A helical minibinder against a MarR family regulator

A tryptophan, set in a helix between a phenylalanine and a lysine, was the landmark of this site. It belonged to our target, a DNA-binding MarR family transcriptional regulator from Mesorhizobium, and facing it was an 83-residue minibinder. All structures here were computed, and every verdict on binding was a prediction from the modelled interface, with nothing measured.

Target sequence: MATSTEVLQTKTEDLLIGALLRVPAQAIQRRLIKELNAAGFDELRLPHMAVLQFPGPDGARPGTIAERAGMSKQAINQLLSSLEGYGYLVRSDIPGEGSARVVRSTERGHAAFWKMVDILHDIEEEWRAELGPERFAQLKALLFVVWDSPLAR

Starting binder: HEPSPAVKELRDIIETYQSFGKHYIKEKLKTLKSKKAKKAFKKAQKRAEELEKAYEENKDDKNALAAIASGLSALLYAIHKIQ

This is the structural model for those sequences.
Amino acid sequence: MATSTEVLQTKTEDLLIGALLRVPAQAIQRRLIKELNAAGFDELRLPHMAVLQFPGPDGARPGTIAERAGMSKQAINQLLSSLEGYGYLVRSDIPGEGSARVVRSTERGHAAFWKMVDILHDIEEEWRAELGPERFAQLKALLFVVWDSPLAR
Amino acid sequence: HEPSPAVKELRDIIETYQSFGKHYIKEKLKTLKSKKAKKAFKKAQKRAEELEKAYEENKDDKNALAAIASGLSALLYAIHKIQ
């Protein structure tokens, strides 16, 4: 009782679920940005990661991107303008719609996306090696349950 | 009846992978020169069609959608590695 309870009480203050989720997620994001920058995508910062994947080669309207990213239209427009200025995105006319435009990924945008996928796969393999395949699979399964629950709303 | 937030997010992920995958597959095909690479590409293309069918048949099943999303991710990564 005393030893186990004392350890749990001490670690509970330092290991609340919010910190347990936030710290590893931030480490993944920092590594992703660092390696993208090293690969030649040196304009990319953390806020850009929230948006870069959504436009696709077929394009998406800014309002659709905002909805998917869970961001305001104002915040999305600022990010889209920056990414367009860096050459990751381009605005494209919708045929027959005059003033209506979509945002599409450029070839540089595609390259950045695929580099991100490469880095994320490397991270997956490292976590699998560190935790072991069964424990890593169990962690992901538990996170998936939470992801599909009122807790993630 | 509205799909759950997880079902909506999984559909969004799958459709994003399909969009980027369709473009990437088209561009990758232009670079393939060996018979071995073209054979691997054709096998991957057939698998992509199987996953597309599975998606159309399982749009409301979160566990099926998660498996489809995982399969698409693995497939696109494998195509990316073809030399």
């Amino acid at each position: 009782m005393a030893t186990s309870t004392e350890v749990l009480q001490t670690k509970t203050e330092d290991l609340l679920i919010g910190a347990l989720l936030r710290v590893p997620a931030q480490a993944i994001q920092r590594r992703l940005i660092k390696e993208l920058n090293a690969a030649g995508f040196d304009e990319l910062r953390l806020p850009h990661m929230a948006v870069l994947q959504f436009p696709g080669p077929d394009g998406a309207r800014p309002g659709t991107i905002a909805e998917r990213a869970g961001m305001s239209k104002q915040a999305i427009n600022q990010l889209l303008s920056s990414l367009e200025g860096y050459g990751y995105l381009v605005r494209s006319d919708i045929p027959g719609e005059g003033s209506a435009r979509v945002v599409r990924s450029t070839e540089r945008g595609h390259a950045a996306f695929w580099k991100m996928v490469d880095i994320l796969h490397d991270i997956e393999e490292e976590w699998r090696a560190e935790l072991g395949p069964e424990r890593f699979a169990q962690l992901k399964a538990l996170l998936f349950v939470v992801w599909d629950s009122p807790l993630a709303r | 009846h509205e799909p759950s937030p997880a079902v909506k997010e999984l559909r969004d992920i799958i459709e994003t992978y399909q969009s980027f995958g369709k473009h990437y597959i088209k561009e990758k095909l232009k670079t393939l020169k060996s018979k071995k690479a073209k054979k691997a590409f054709k096998k991957a293309q057939k698998r992509a069609e199987e996953l597309e069918k599975a998606y159309e048949e399982n749009k409301d099943d979160k566990n099926a959608l998660a498996a489809i999303a995982s399969g698409l991710s693995a497939l696109l990564y494998a195509i990316h590695k073809i030399q």

The binder met the target mainly through helices 1 and 3. Each candidate was made from the best design so far, which we will call the template. Mutations always refer to the binder, and the residues they touch to the target.

Candidate 1. His23Lys in helix 1 came with Tyr77His in helix 3. His23 had rested on Pro57 and His110 and hydrogen-bonded to Glu107 and His110, while Tyr77 lay against Asp118 and His121. The variant's predicted binding paralleled the template's, so the template stayed. Both replacements kept the packing, and the hydrogen bonds lost at position 23 apparently mattered little.

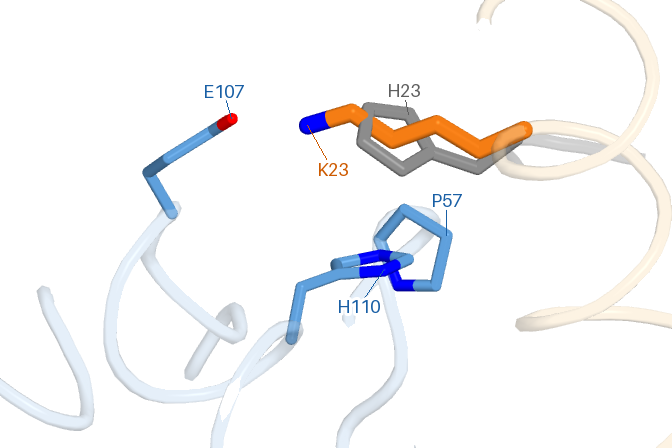
His23Lys beside target Pro57, Glu107 and His110, with the old side chain gray, the new one orange and target residues blue. Only one of the repeated predictions is pictured each time, with dashes for its possible hydrogen bonds; the text goes by what most predictions agree on, which may be fewer bonds.

Candidate 2. Glu27His and Tyr77Phe replaced a helix 1 acid near Glu107 and that same tyrosine on Asp118 and His121. The variant gained predicted affinity and became the template. His27 made no lasting contact, and Phe77 settled on Val117 and His121. Relief of charge repulsion could have helped, as could a more hydrophobic ring beside the valine.

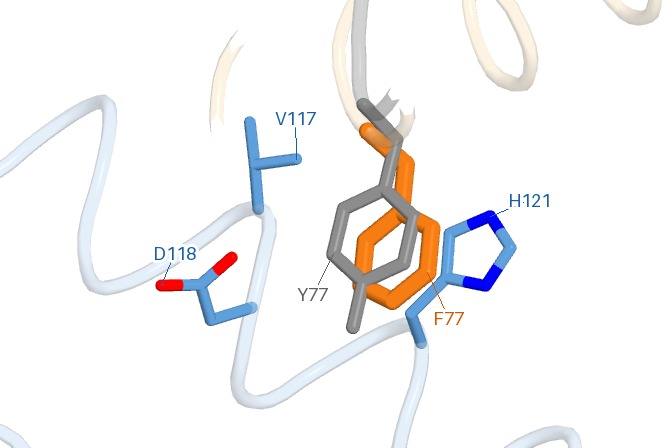
Tyr77Phe with target Val117, Asp118 and His121.

Candidate 3. Phe20Met was paired with Asn63Ser. Phe20, in helix 1, had nestled among Gly56, Pro57, Ser105, His110 and Phe113, whereas Asn63 in helix 3 only grazed Phe144. Computed against the template, the outcome was strongly negative for binding, and no reliable pose emerged. A slender methionine may have been unable to fill the space left by the ring.

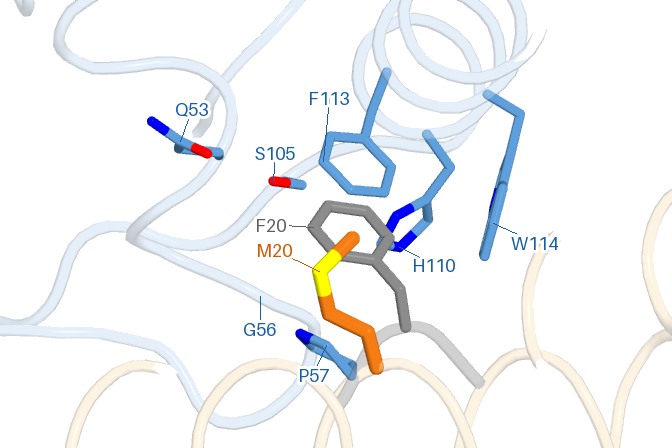
Phe20Met among target Gln53, Gly56, Pro57, His110 and Phe113.

Candidate 4. Leu10Lys and Ile79Leu altered a helix 1 leucine lying on Phe144 and Trp147, and a helix 3 isoleucine on Trp114. Predicted binding fell far short of the template's, and the complex could not be modelled with confidence. Forcing a charge against aromatic rings seemed the likelier problem, though the two mutations were not separated.

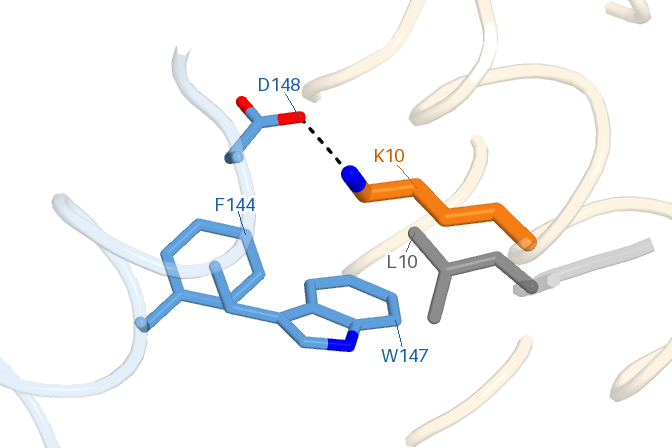
Leu10Lys near target Phe144, Trp147 and Asp148.

Candidate 5. Glu15Asp shortened a helix 1 residue salt-bridged to Arg68, and Phe77Leu removed the ring on Val117 and His121. The variant lost predicted affinity. Asp15 no longer held the arginine, and Leu77 kept only His121. Both side chains had plausibly become too short for their partners.

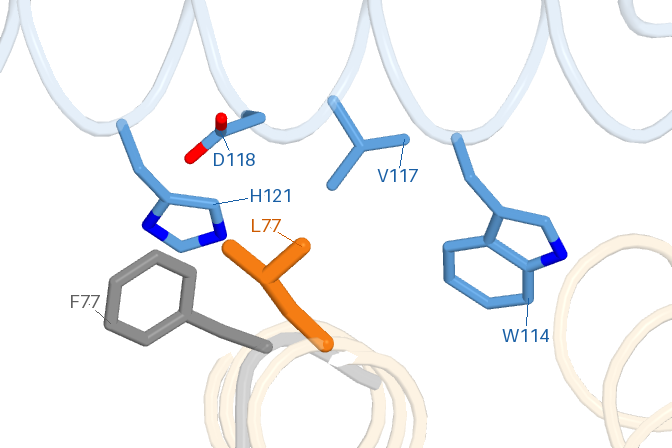
Phe77Leu with target Val117, Asp118 and His121.

Candidate 6. Ser73Ala and His80Arg both fell in helix 3. Ser73 had brushed His121, while His80 leaned on Trp114 and hydrogen-bonded to Asp118. The computed outcome was positive for binding, and this became the template. Ala73 had no regular partner, but Arg80 stayed on Trp114 and formed a salt bridge with Asp118. Arginine probably suited the spot because it can lie along a ring while offering its charge to an acid.

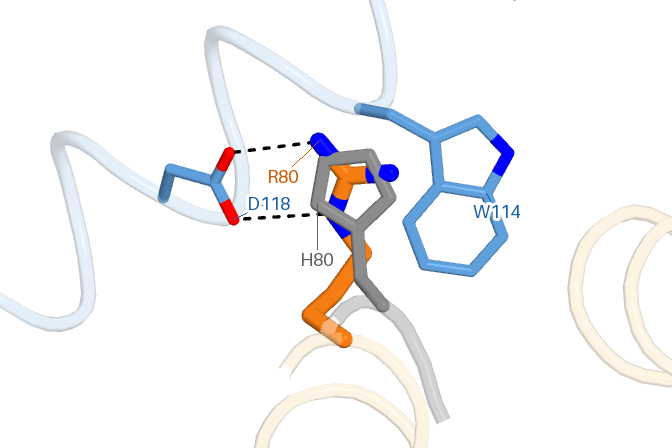
His80Arg with target Trp114 and Asp118.

Candidate 7. His23Tyr and Lys62Tyr replaced the histidine on Pro57 and a helix 3 lysine salt-bridged to Asp148. In predicted binding, the variant underperformed the template. Tyr23 added packing on Glu107 and His110 and a hydrogen bond to Glu107, and Tyr62 lay on Phe144 and Asp148, bonding to the Phe144 backbone. The lost salt bridge may have outweighed all this, a reminder that new contacts need not improve a design.

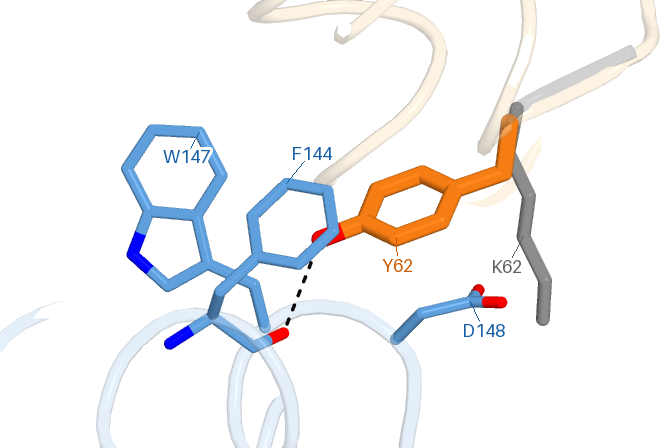
Lys62Tyr near target Phe144, Trp147 and Asp148.

Candidate 8. Pro5Lys changed a helix 1 proline resting on Arg153, and Arg80Ala trimmed the arginine spanning Trp114 and Asp118. The variant lost a great deal of predicted affinity. Lys5 scarcely met Arg153, and Ala80 still touched Trp114 but offered Asp118 nothing. The missing salt bridge was a likely cost, perhaps compounded by placing lysine near a target arginine.

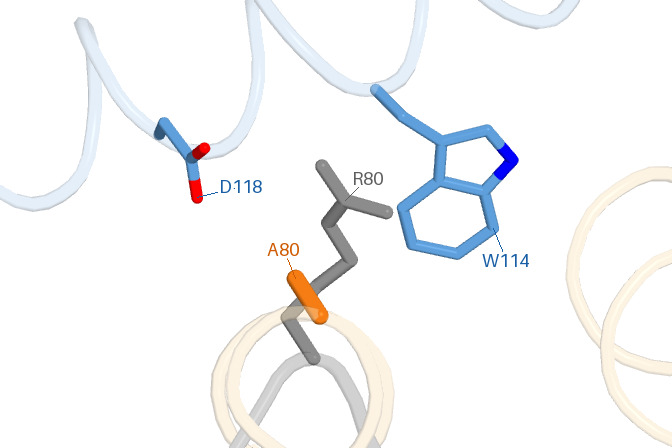
Arg80Ala with target Trp114 and Asp118.

Candidate 9. Phe20His came with Lys81Gly. Phe20 by now touched Gln53, Gly56, Pro57, His110, Phe113 and Trp114, while Lys81 in helix 3 only skimmed His121. The computed effect on binding was negative. His20 hydrogen-bonded to the Gln53 backbone but packed only on Phe113, and Gly81 made no steady contact. The smaller ring probably underfilled the pocket, and glycine may also have loosened the helix.

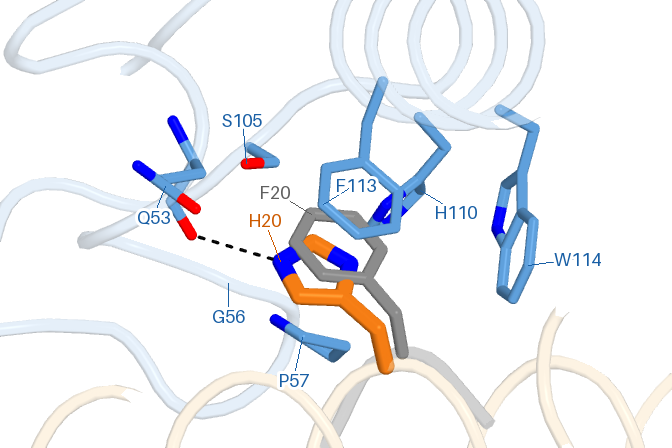
Phe20His among target Gln53, Pro57, His110, Phe113 and Trp114.

Candidate 10. Phe20Arg and Phe77His exchanged the ring in that pocket and the ring on Val117 and His121. Predicted binding roughly matched the template's, which was retained. Arg20 packed on Phe113 and Trp114 and hydrogen-bonded to Ser105, His110 and the backbone of Leu52 and Pro55, while His77 kept only His121. Arginine's long reach and flat, polar tip seemed able to stand in for a ring.

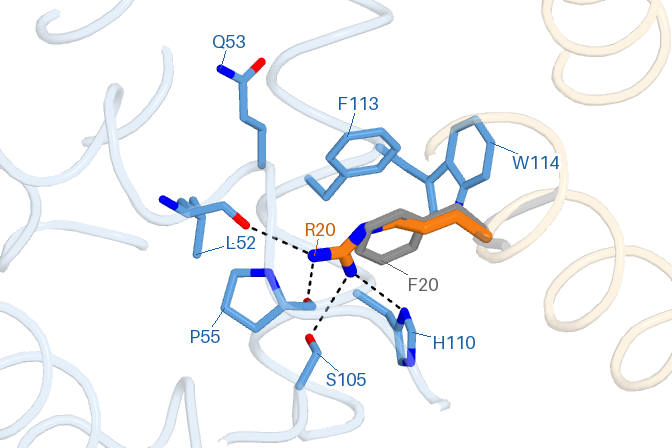
Phe20Arg with target Leu52, Pro55, Ser105, His110, Phe113 and Trp114.

Candidate 11. Gly21Ala in helix 1 accompanied Leu76Ile in helix 3. Gly21 had been just within reach of Trp114, and Leu76 sat on Phe113, Trp114 and Val117. The variant's predicted affinity dropped. Ala21 remained marginal, while Ile76 lost Phe113. Branching close to the backbone may have fitted this hydrophobic patch less well.

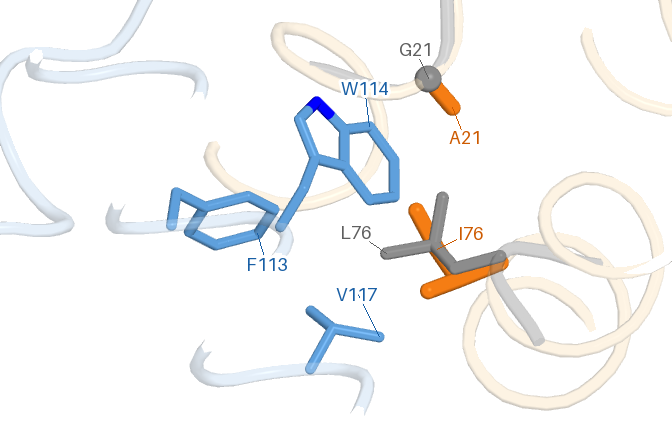
Leu76Ile and Gly21Ala with target Phe113, Trp114 and Val117.

Candidate 12. Leu10Val and Lys81Ile changed the leucine on Trp147 and the lysine at the edge of His121. Computed against the template, the result was sharply negative for binding, with no trustworthy pose. Valine may have been too short for the aromatic surface, though there were no modelled contacts to confirm it.

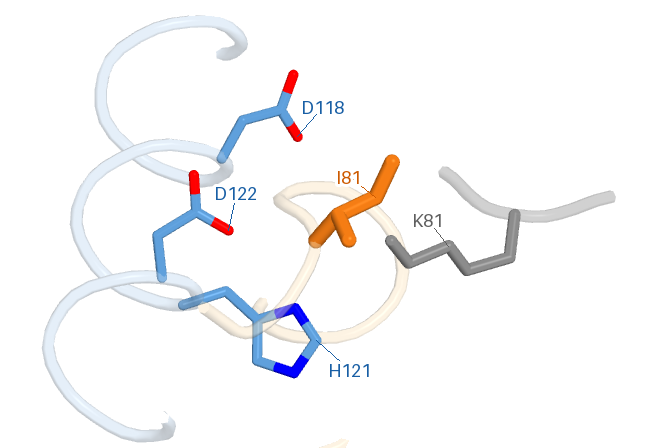
Lys81Ile, laid onto the template's pose, near target Asp118, His121 and Asp122.

Candidate 13. Leu10Phe and Phe20Leu swapped the side chains facing Trp147 and the pocket by Phe113. The variant's predicted binding was far below the template's, and its placement was uncertain. Hydrophobic character alone was evidently not enough, and shape probably mattered at one or both positions.

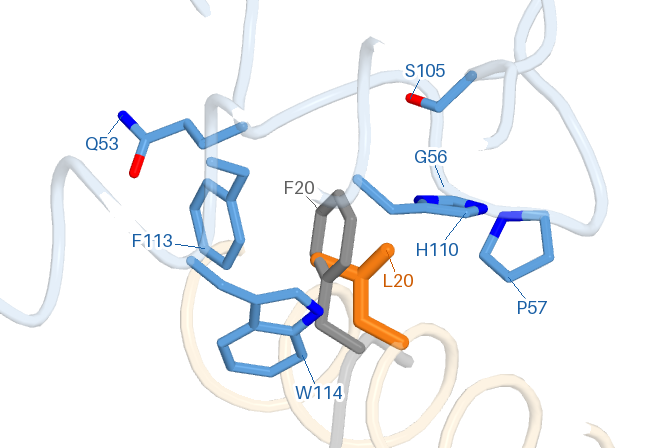
Phe20Leu among target Gln53, Pro57, His110, Phe113 and Trp114.

Candidate 14. Glu15Pro and Arg80Lys replaced the salt-bridge partners of Arg68 and Asp118, respectively. The variant gave up predicted affinity. Pro15 lost hold of the target, whereas Lys80 preserved both the bridge and the contact with Trp114. Proline within a helix was a natural suspect, but lysine also lacks arginine's flat tip.

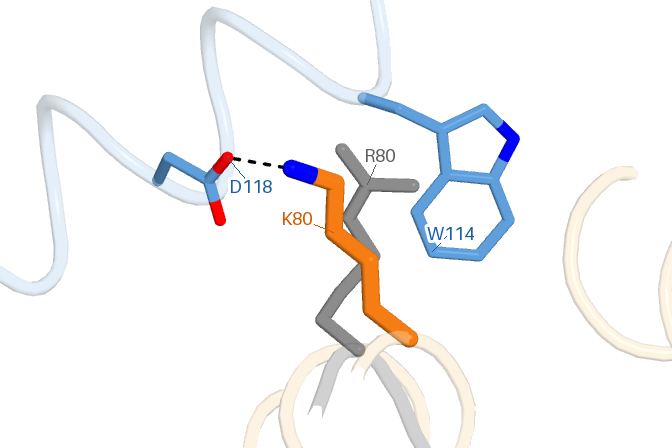
Arg80Lys with target Trp114 and Asp118.

Candidate 15. Phe20Trp and Gly21Ile enlarged the pocket residue and its neighbor, which had hardly touched Trp114. The computed outcome was positive for binding, and the variant took over as template. Trp20 packed on Gly56, Pro57, His110, Phe113 and Trp114 and hydrogen-bonded to the Gln53 backbone. The indole seemed to unite broad packing with a polar anchor. Ile21 had no stable target contact, but might have steadied the helix.

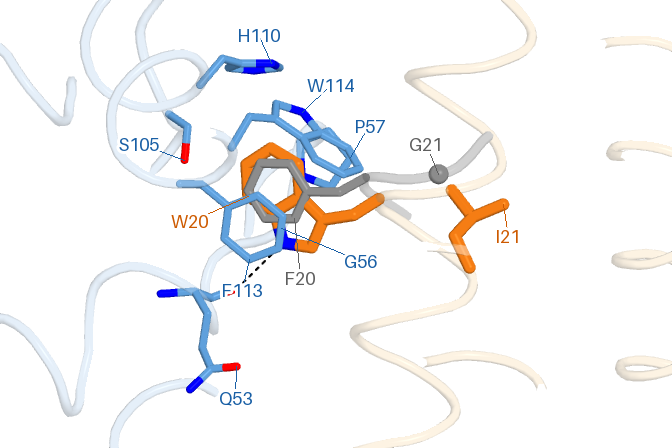
Phe20Trp and Gly21Ile with target Gln53, Pro57, His110, Phe113 and Trp114.

Candidate 16. Arg80Glu and Lys81Glu reversed the charges of the arginine bridging to Asp118 and the lysine near His121. Predicted binding trailed the template's. Glu81 gained a hydrogen bond to His121, and Glu80 packed on Trp114, Val117 and Asp118. However, an acid now faced an acid, and trading attraction for repulsion probably explained the loss.

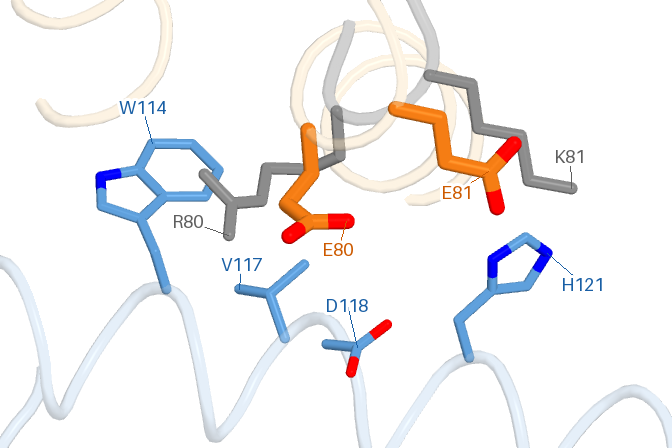
Arg80Glu and Lys81Glu with target Trp114, Val117, Asp118 and His121.

Candidate 17. Trp20Gln and Phe77His replaced the indole in the pocket and the ring on Val117 and His121. Predicted affinity fell steeply. Gln20 hydrogen-bonded to His110 and Trp114 but packed only on Phe113, and His77 let go of Val117. Since His77 had appeared in two candidates that held level, suspicion fell mainly on the underfilled pocket.

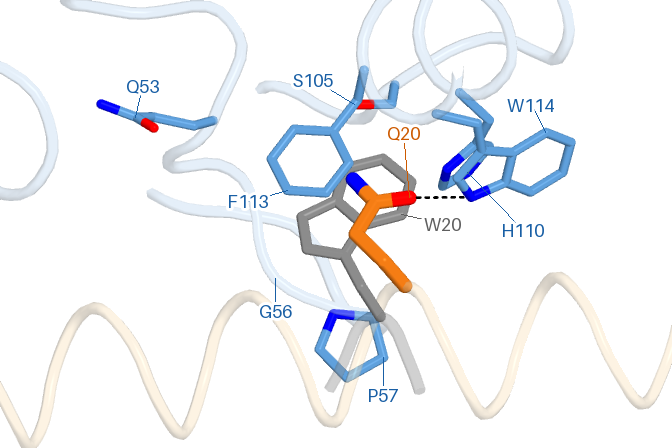
Trp20Gln among target Gln53, Pro57, His110, Phe113 and Trp114.

Candidate 18. Ala66Gly and Leu76Met altered helix 3 residues resting on Phe144 and Trp114, respectively. The computed outcome was positive for binding, and both were adopted. Gly66 only grazed Phe144, while Met76 reached across Phe113, Trp114 and Val117. The flexible, unbranched methionine plausibly followed that surface better, although its contribution was not isolated.

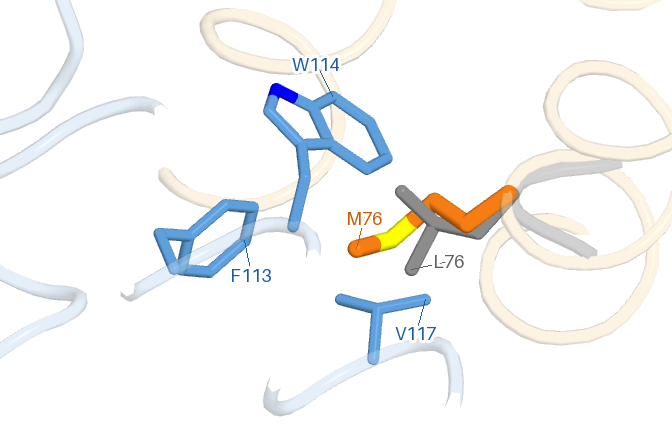
Leu76Met with target Phe113, Trp114 and Val117.

That candidate was the best overall, with a confidently modelled interface and predicted binding far better than at the start. It carried Phe20Trp, Gly21Ile, Glu27His, Ala66Gly, Ser73Ala, Leu76Met, Tyr77Phe and His80Arg.

Final binder: HEPSPAVKELRDIIETYQSWIKHYIKHKLKTLKSKKAKKAFKKAQKRAEELEKAYEENKDDKNALGAIASGLAALMFAIRKIQ

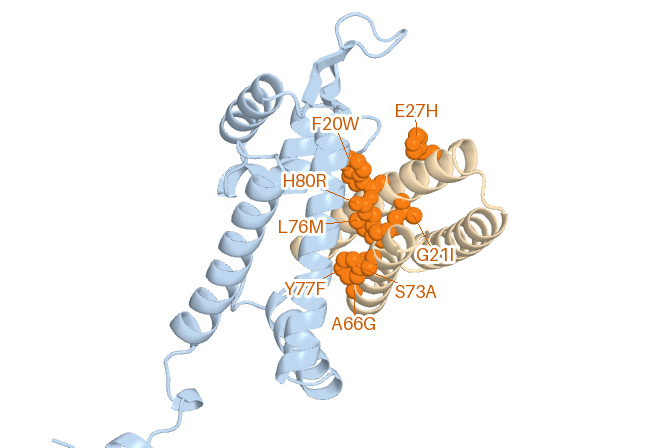
The final complex, with the target pale blue, the binder pale orange and side chains that differ from the start as orange spheres.

So what did this target want? With the caution that mutations always came in pairs, the predictions favored a binder gathered around the target's Phe113 and Trp114. Binder position 20 called for a large, flat side chain, ideally tryptophan, with phenylalanine or arginine serviceable. Position 76 suited methionine, position 77 phenylalanine against Val117 and His121, and position 80 arginine linking Trp114 to Asp118. Toward the target's Phe144, Trp147 and Asp148, the predictions favored keeping the binder's Leu10 and Lys62.

They argued against smaller or purely aliphatic residues at binder position 20, any of the replacements tried for Leu10, isoleucine at 76, alanine or an acid at 80, and proline in the middle of helix 1. Extra hydrogen bonds generally did not make up for an underfilled pocket or a lost salt bridge.